# Shaping an antibody Fv against a phosphocarrier protein

The binder covers a mostly helical surface of a phosphocarrier protein from Salipaludibacillus. Its VH domain meets a helix rich in glutamate, while VL lies mainly along a helix that mixes polar and nonpolar side chains. All structures and changes in binding here come from computation, not measurement.

Target sequence: MKVQKVIQVKDPFSVPAILSFVHLCSQYASDVYMYKGTIAYNPKCVLGAVQVMILLKESDEVTLIAEGSDAEEALGHIEEFFLSSCSPPVLKES

Starting Fv: VH: DVQLQESGPSLVKPSQTLSLTCSVTGDSISRFSWSWIRKFPGNRLEYMGYVTRSGSTRYNPSLKSRISITRDTSKNQYYLDLNSVTTEDTATYYCANLFLDYWGQGTLVTVSA VL: DIVLTQSPATLSVTPGNSVSLSCRASQSIQSDIHWYQQKSHESPRLLIKFASFLESGIPSRFSGSGSGTDFTLSINSVETEDFGMYFCQQSKERLPTFGGGTKLEIK

This is the structural model for those sequences.
């Protein structure tokens, strides 16, 4: 199964956020590809992910493609990560 | 912004179904995946499972014949059902996000005759 | 399943002293370990992600180290507010597991 999503970067990524992303992608058996423009990157590789993602800015677009048996769940959770935008949802306990 | 609050009975009899609600405010539950975790007397934590944005689920194998996690996006709530409970299911139950950085306050459920 | 073994089960310390809490994984999990604090009647609070990255708002007296199977949470100059339970959690797998916890208590 192959699924694709275009995601707009909300906030620049910190190194911990990039590591969280690499970890998330690595939990799935599906092949994952991250495109910035026409250049593909493997988000399961820490060094490659850091080199690319540290340069992403607000409003940049990335295309994510997942292919494999768990591709739909993989891409869904990856998109959920980008909705959180390196900042966890702010939960104020009162 | 996002707040999670567990609700449901504090006492359940053995063999019944334990049913809990997590009410989410501050964002739509359809945008995220959501978890249930429990803490037993003696402080052992057990991850129970999650429901995804599409409504699919993944459960702890030790519970999968008894557990159901569902949601109602119109009420912005998601639910835990645990069937055929015993006194060993006495625990504090927490709702949380998928990434476990946001937790509800927890609700103690005692299973006792 | 990835089993996390925390030691000691209970650690008594006089405020002002430093402590180290251990978490050992049954197989290599690289740096996919996270640390939580839980005080009485509170929900767990995330302290450290990925072995060594301190969460925003957590005091700098907390630190984490380790990779592979052996991980350590260190608290320099323990304060009275630090007493409570500490849990490690792995995220190498989609269904995480938790360690059994270490209770930090006043000596």
């Amino acid at each position: 199964m192959k699924v694709q999503k275009v995601i707009q970067v909300k906030d620049p990524f910190s190194v911990p956020a990039i590591l969280s992303f690499v970890h998330l992608c690595s939990q799935y058996a599906s092949d994952v590809y991250m495109y910035k423009g026409t250049i593909a990157y493997n988000p399961k590789c820490v060094l490659g992910a850091v080199q690319v993602m540290i340069l992403l800015k607000e409003s940049d677009e990335v295309t994510l493609i997942a292919e494999g048996s768990d591709a739909e769940e993989a891409l869904g959770h990856i998109e959920e990560f980008f909705l959180s935008s390196c900042s966890p949802p702010v939960l104020k306990e009162s | 912004d996002v707040q999670l609050q567990e609700s449901g009975p504090s006492l359940v009899k053995p063999s019944q179904t334990l049913s809990l609600t997590c009410s989410v405010t501050g964002d739509s539950i359809s945008r995220f995946s959501w978890s249930w975790i429990r803490k037993f007397p003696g402080n052992r934590l057990e991850y129970m499972g999650y429901v995804t944005r599409s409504g699919s689920t993944r459960y702890n194998p030790s519970l999968k014949s008894r557990i159901s996690i569902t949601r109602d996006t119109s009420k912005n709530q998601y639910y835990l059902d645990l069937n055929s409970v015993t006194t060993e299911d006495t625990a504090t139950y927490y709702c949380a996000n998928l990434f476990l950085d946001y937790w509800g306050q927890g609700t103690l459920v005692t299973v006792s005759a | 399943d990835i089993v996390l073994t925390q030691s000691p089960a209970t650690l008594s310390v006089t405020p002002g002293n430093s402590v180290s809490l251990s978490c050992r994984a049954s197989q290599s999990i690289q740096s996919d370990i996270h640390w939580y604090q839980q005080k009485s009647h509170e929900s767990p609070r995330l302290l450290i992600k990925f072995a060594s990255f301190l969460e925003s708002g957590i005091p700098s007296r907390f630190s984490g180290s380790g990779s592979g199977t052996d991980f350590t949470l260190s608290i320099n100059s323990v304060e009275t507010e630090d007493f409570g339970m500490y849990f490690c959690q792995q995220s190498k797998e989609r269904l995480p597991t938790f360690g059994g916890g270490t209770k930090l208590e006043i000596k």

Residues are numbered sequentially along each chain, not by an antibody scheme. Each design is built on the baseline, the best design so far, and compared with it.

## 1. VH T52S, VL D32N and VL F53Q

Do VH T52S, VL D32N and VL F53Q together improve binding, or are they a liability?

They are a predicted liability and are not kept. In the baseline, VL Asp32 hydrogen-bonds to target His23, VL Phe53 rests against target Pro16 and Leu19, and VH Thr52 grazes target Glu73 and His77. The new design cannot be placed reliably on the target, and no single swap can be blamed.

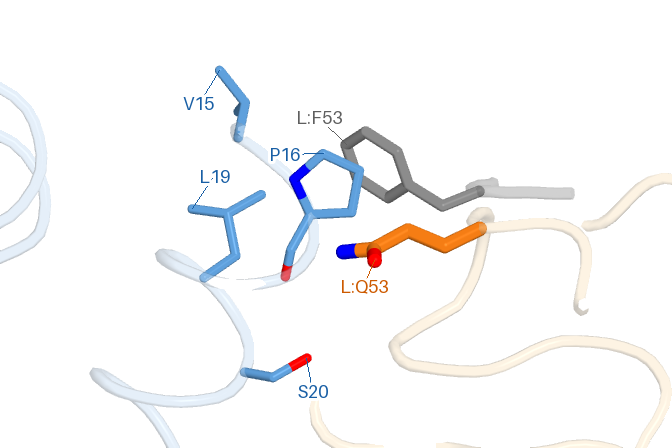
VL F53Q near target Pro16 and Leu19, with the old side chain gray, the new one orange and target residues blue. Only one of the repeated predictions is pictured each time, with dashes for its possible hydrogen bonds; some don't hold up in repeat predictions, and the text doesn't count them.

## 2. VH F32H, VH Y102F and VL K49S

What happens to binding if VH F32H, VH Y102F and VL K49S are introduced?

Predicted binding decreases, so the baseline stands. Beforehand, VH Phe32 lies against target Glu80 and Leu83, VH Tyr102 meets target Val90, and VL framework residue Lys49 has no lasting contact. No dependable structure emerges afterward, leaving the cause open.

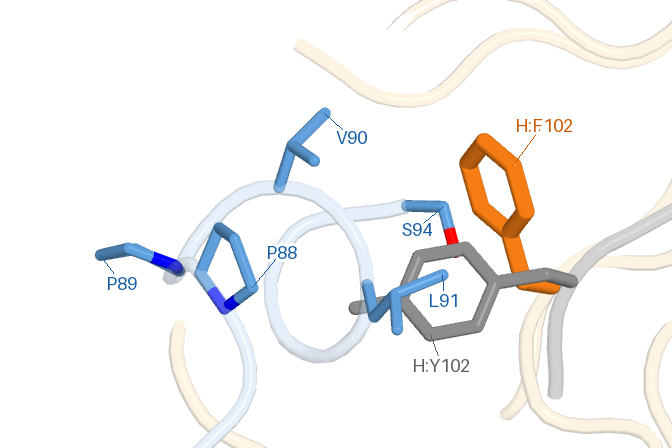
VH Y102F near target Pro89, Val90 and Leu91.

## 3. VL K92W

How does VL K92W change binding?

It boosts predicted binding and joins the baseline. In CDR-L3, Lys92 only brushes target His23 and Gln27, whereas tryptophan packs against His23 and hydrogen-bonds to it through the backbone. A broad aromatic ring plausibly suits histidine better than a flexible lysine does. The Fv also shifts, and VH Tyr50 and Leu98 lose their packing on the acidic helix, so the effect may not be purely local.

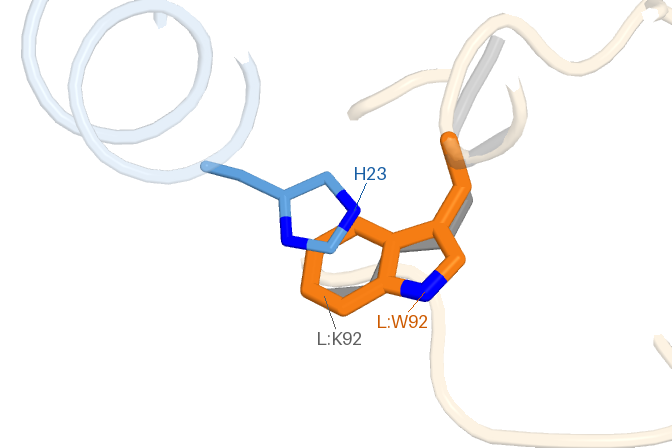
VL K92W beside target His23, with the old binder laid onto the new pose.

## 4. VH S33N

Could VH S33N cost the binder some of its grip?

Yes, the predicted grip loosens sharply, and serine stays. Ser33 in CDR-H1 hydrogen-bonds to target Glu80 through both side chain and backbone. The larger asparagine may not fit this arrangement, though there is no reliable pose to confirm that.

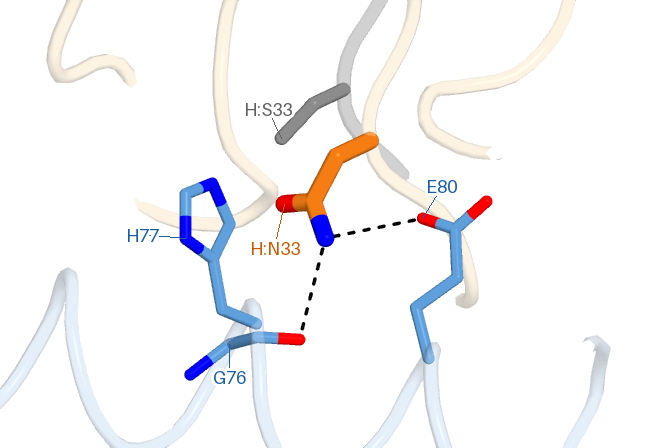
VH S33N near target Gly76, His77 and Glu80.

## 5. VL W92T

Is it true that VL W92T would impair recognition of the target?

Yes, predicted recognition is severely impaired, so tryptophan remains. VL Trp92 lies against target His23, while the threonine design finds no trustworthy placement. A short, branched side chain probably cannot replace the ring's packing surface.

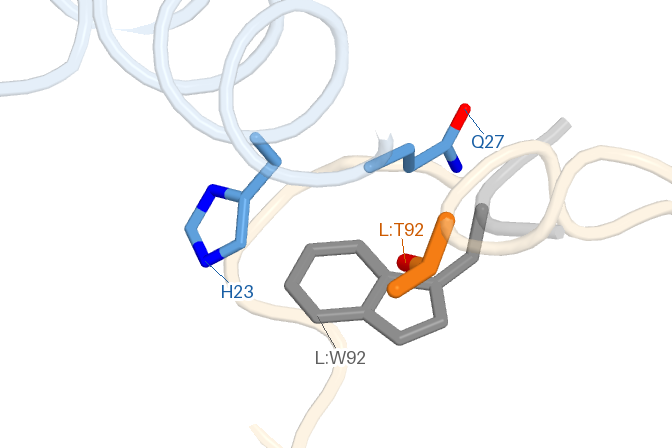
VL W92T near target His23 and Gln27.

## 6. VH D101S

Does VH D101S help binding or hurt it?

Neither; it is predicted to be neutral and is not adopted. Asp101 in CDR-H3 just reaches target Ser85, and serine makes no stable contact, so there seems little to lose. VH Leu98 regains packing on target His77 without a net benefit.

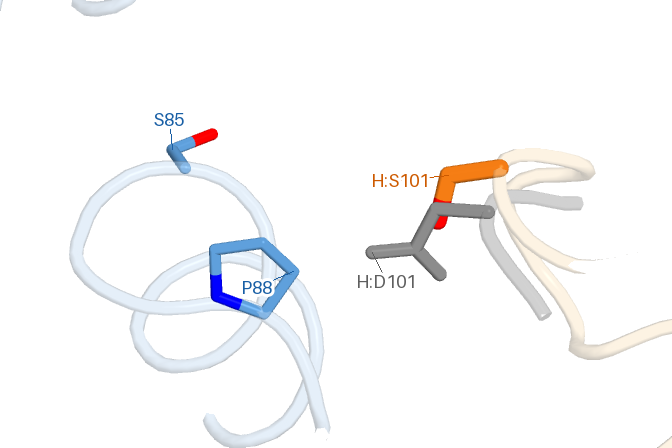
VH D101S near target Ser85 and Pro88.

## 7. VL S31F

Suppose VL S31F goes in: what happens to binding?

Predicted binding increases, and the swap is carried forward. Ser31 in CDR-L1 hardly reaches target Pro16, but phenylalanine covers both Pro16 and Leu19. The likely benefit is that its ring shields this nonpolar patch from water.

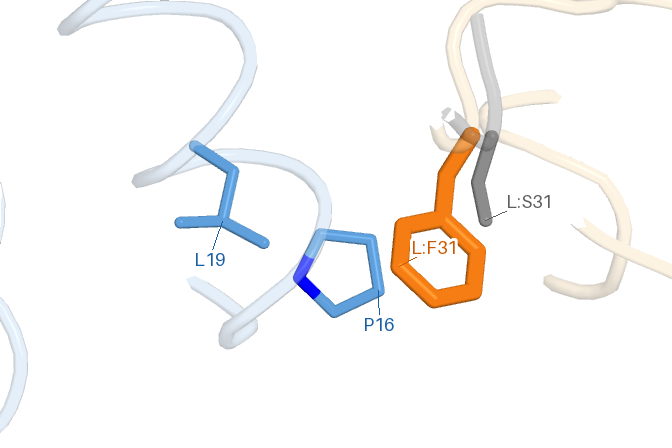
VL S31F beside target Pro16 and Leu19.

## 8. VH S33K

Briefly, what does VH S33K do to binding?

It erodes predicted binding and is dropped. Serine's two hydrogen bonds to target Glu80 give way to a glancing contact with target His77. VH Arg31 gains a salt bridge to target Glu80, but lysine itself forms none, suggesting that positive charge alone is not enough beside this acidic helix.

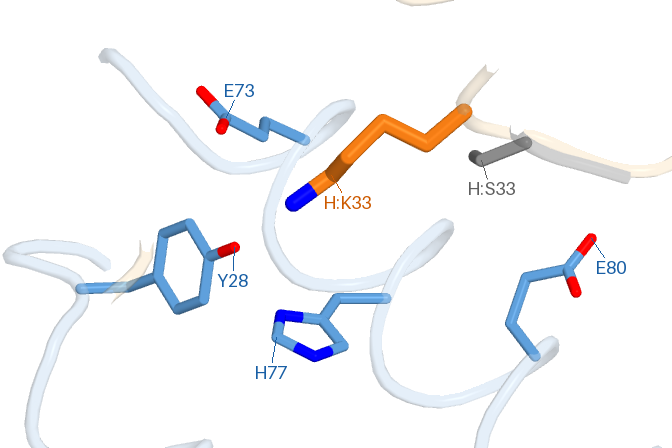
VH S33K near target Glu73, His77 and Glu80.

## 9. VL D32E

Might VL D32E weaken the binder's hold?

Yes, the modelled hold weakens, and aspartate stays. In this baseline, Asp32 of CDR-L1 sits against target Ser20 and hydrogen-bonds to it, and the longer glutamate does the same. Packing on target His77 passes from VH Phe99 to VH Leu98, but the contacts do not clearly explain the loss.

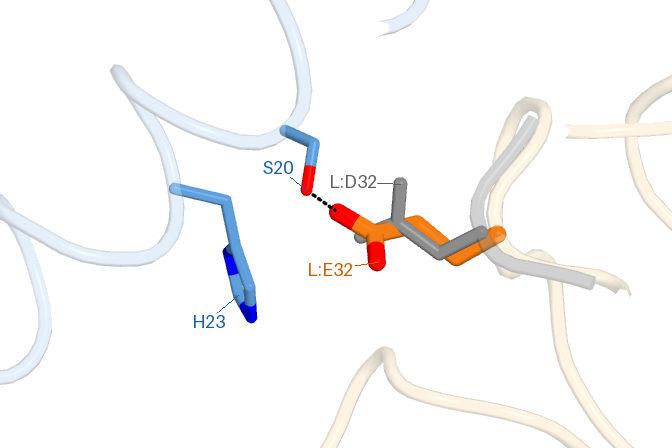
VL D32E near target Ser20 and His23.

## 10. VL F31T

VL F31T would impair recognition: true or false?

True, predicted recognition falls steeply, so phenylalanine is retained. Where the ring covers target Pro16 and Leu19, threonine only skims Pro16. Like serine, it appears too small for this patch.

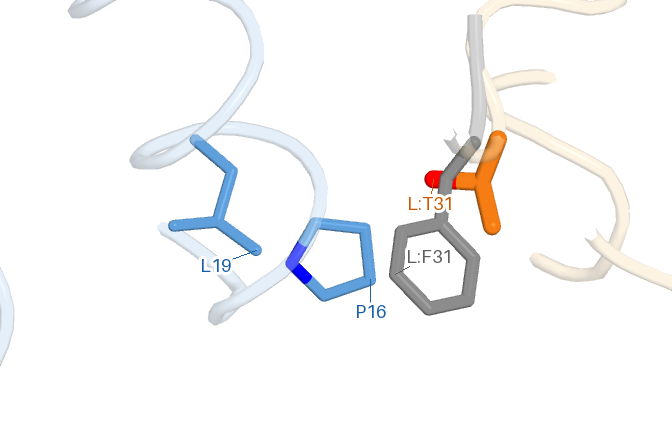
VL F31T beside target Pro16 and Leu19.

## 11. VH F99I

Is VH F99I an improvement or a liability?

It is a predicted liability and is set aside. Phe99 in CDR-H3 spans target His77, Glu80, Phe81 and Ser84, of which isoleucine keeps only Ser84. New contacts from VH Tyr50 and Leu98 do not make up the difference. The position seems to need the ring's reach as well as its hydrophobicity.

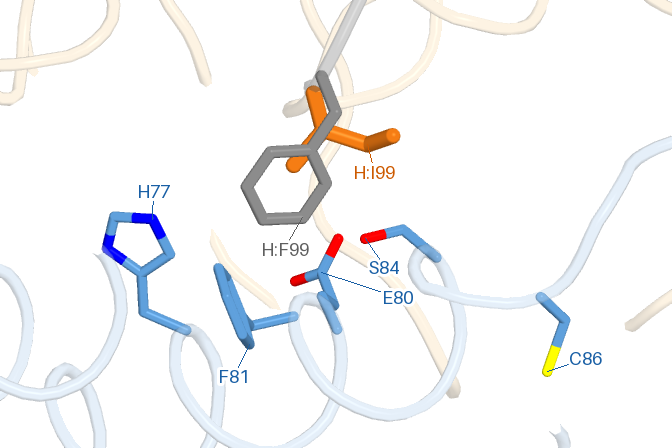
VH F99I among target His77, Glu80, Phe81 and Ser84.

## 12. VH S33D

If VH S33D is introduced, how does binding respond?

Computed binding decreases, and the baseline holds. Aspartate hydrogen-bonds to target His77 but gives up serine's bonds to target Glu80, which instead gains a salt bridge with VH Arg53. Charge repulsion may contribute, but since neutral asparagine and positive lysine also fare poorly, size and geometry are the likelier common cause.

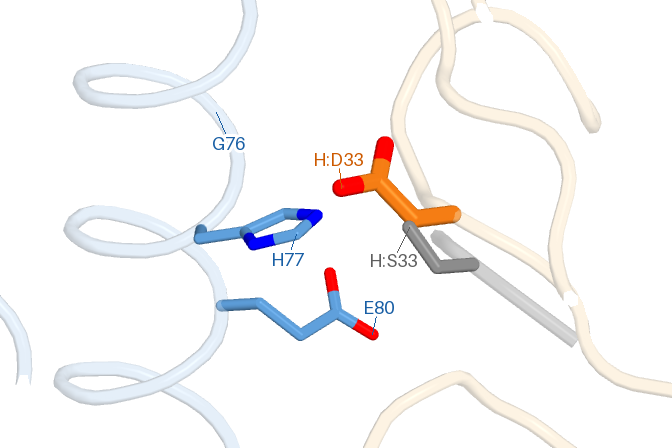
VH S33D near target Gly76, His77 and Glu80.

## 13. VH L98F, VH D101E and VL D32G

In short, how do VH L98F, VH D101E and VL D32G change binding?

They leave predicted binding about as it is, and the set is not adopted. Faint contacts become real packing for VH Phe98 on target His77 and VH Glu101 on target Ser84. Meanwhile, VL Gly32 loses the aspartate's hydrogen bond to target Ser20. Gains and losses may cancel.

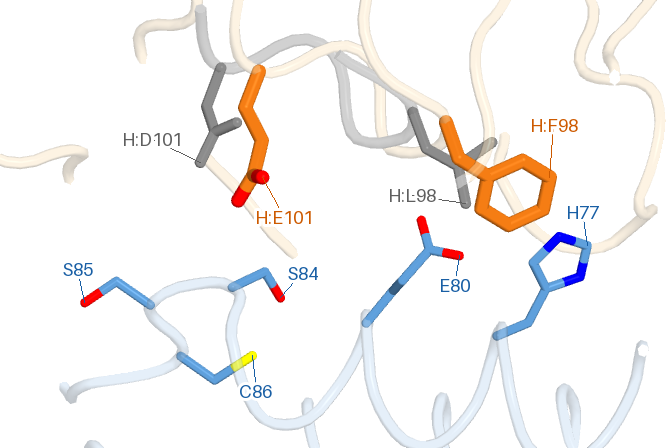
VH D101E and L98F near target His77, Glu80 and Ser84.

## 14. VH L98F

Could VH L98F on its own cost the binder some grip?

No, the predicted grip tightens, making this the new baseline. Leu98 in CDR-H3 grazes target His77 and Glu80, whereas phenylalanine settles against His77, taking over that contact from VH Phe99. Hydrogen bonds also form from VH Ser33 to target His77 and from VH Tyr50 to target Glu73, so the ring may help seat neighboring loops. By inference, one or both of the other swaps in design 13 offset this benefit.

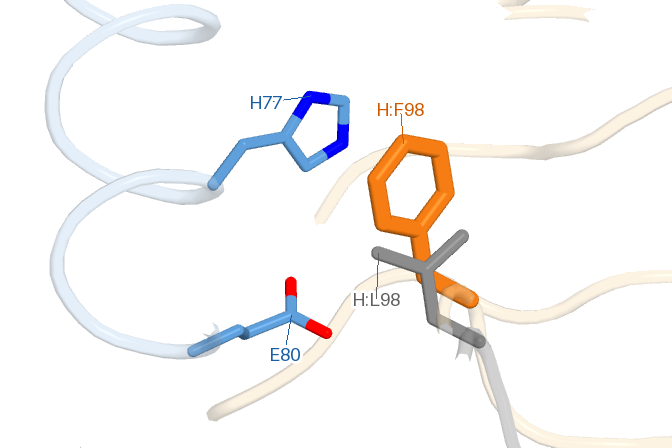
VH L98F beside target His77 and Glu80.

## 15. VL S56T

Is it fair to say that VL S56T would impair recognition?

No, predicted recognition stays steady, and the baseline is unchanged. Neither serine nor threonine holds a contact with the target from this CDR-L2 position. VH Tyr50 loses its packing on target Glu73 at no evident cost.

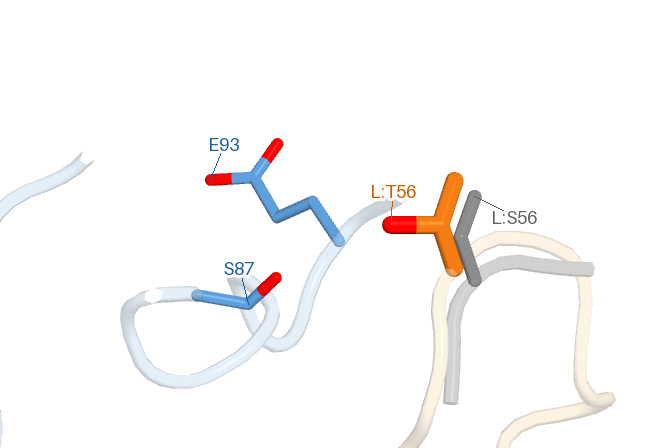
VL S56T with target Ser87 and Glu93.

## 16. VL S56Y

Does VL S56Y improve binding, or work against it?

Neither; the prediction is neutral, and serine stays. Tyrosine reaches target Pro88, which serine does not, but VL Phe53 loses that same contact and VL Phe50 comes off target Cys86. Contacts with this target loop seem to be traded rather than added.

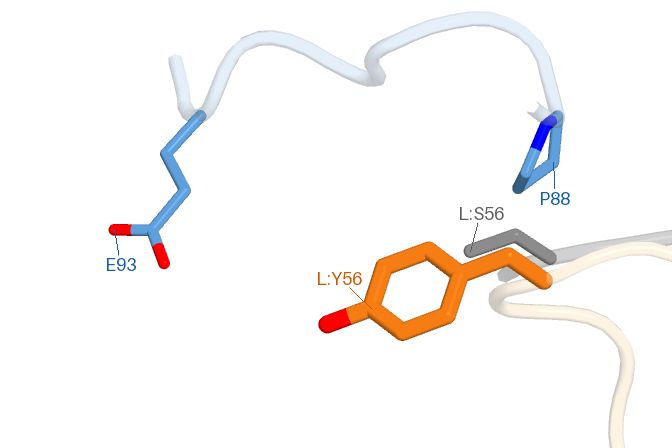
VL S56Y with target Pro88 and Glu93.

## 17. VH F98M

What becomes of binding with VH F98M?

Predicted binding decreases, so phenylalanine is kept. Methionine still lies against target His77, but the hydrogen bonds from VH Ser33 to that histidine and from VH Tyr50 to target Glu73 disappear. Both are also absent just before design 14, which suggests that a rigid ring supports them better than methionine or leucine.

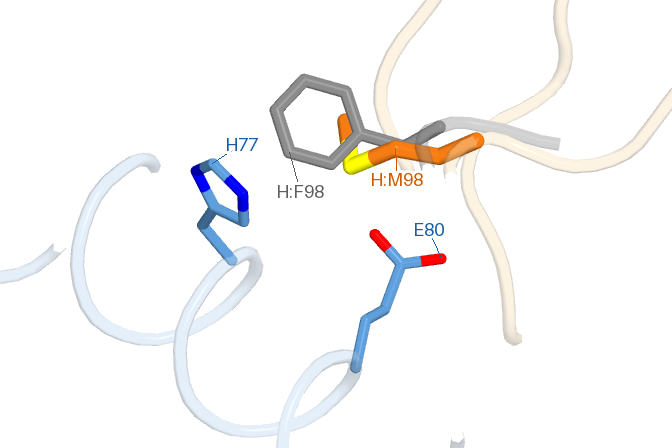
VH F98M beside target His77 and Glu80.

## 18. VH F32R, VL F53T and VL E55M

Put briefly, how do VH F32R, VL F53T and VL E55M affect binding?

They boost predicted binding, and all three are kept. VH Arg32 retains phenylalanine's packing on target Glu80 but not Leu83. VL Thr53 gives up packing on target Ser14, Pro16, Pro88 and Pro89 for a light touch on Ser14. VL Met55 brushes target Ser85 and Ser87, where glutamate has no lasting contact.

These contacts do not explain the gain. Adding a positive charge and removing a negative one may suit the acidic target, but no swap can be credited individually.

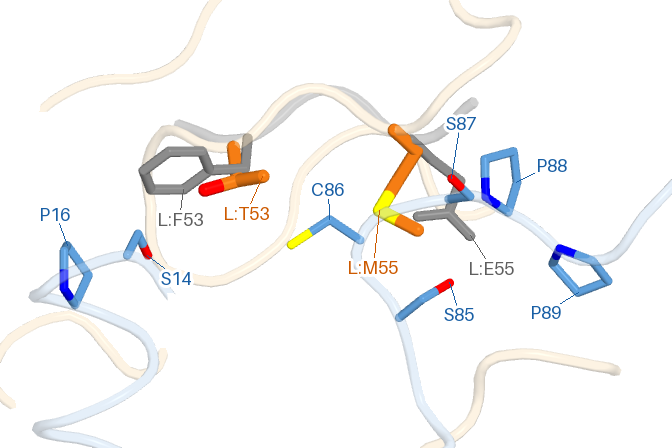
VL F53T and E55M near target Ser14, Pro16, Ser85 and Ser87.

## What this target wants

Design 18 is the best overall, with far better predicted binding than the start and a confidently modelled interface. It carries VH F32R and L98F, plus VL S31F, F53T, E55M and K92W.

Final Fv: VH: DVQLQESGPSLVKPSQTLSLTCSVTGDSISRRSWSWIRKFPGNRLEYMGYVTRSGSTRYNPSLKSRISITRDTSKNQYYLDLNSVTTEDTATYYCANFFLDYWGQGTLVTVSA VL: DIVLTQSPATLSVTPGNSVSLSCRASQSIQFDIHWYQQKSHESPRLLIKFASTLMSGIPSRFSGSGSGTDFTLSINSVETEDFGMYFCQQSWERLPTFGGGTKLEIK

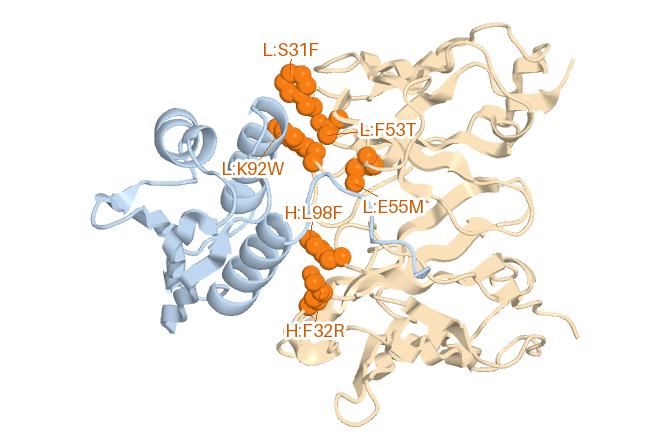
The final complex, with the target pale blue, the binder pale orange and side chains that differ from the start as orange spheres.

The predictions favor aromatic rings at four positions: VL Trp92 on target His23, VL Phe31 on target Pro16 and Leu19, VH Phe98 on target His77, and VH Phe99 on target Glu80 and Phe81. They also favor short hydrogen-bonding side chains, with VH Ser33 facing target His77 and Glu80, and VL Asp32 facing target Ser20.

Around these, VH Arg53 forms modelled salt bridges with target Glu72 and Glu79, and VL Arg94 with target Glu73, though neither arginine is varied here. VH Arg32, VL Thr53 and VL Met55 are supported only as a set.

The predictions argue against trading the four rings for nonaromatic side chains, enlarging VH Ser33 or lengthening VL Asp32. The single swaps at VH 101 and VL 56, near the target's C-terminal loop, make little predicted difference, so the clearest gains lie in fitting rings against the two helices.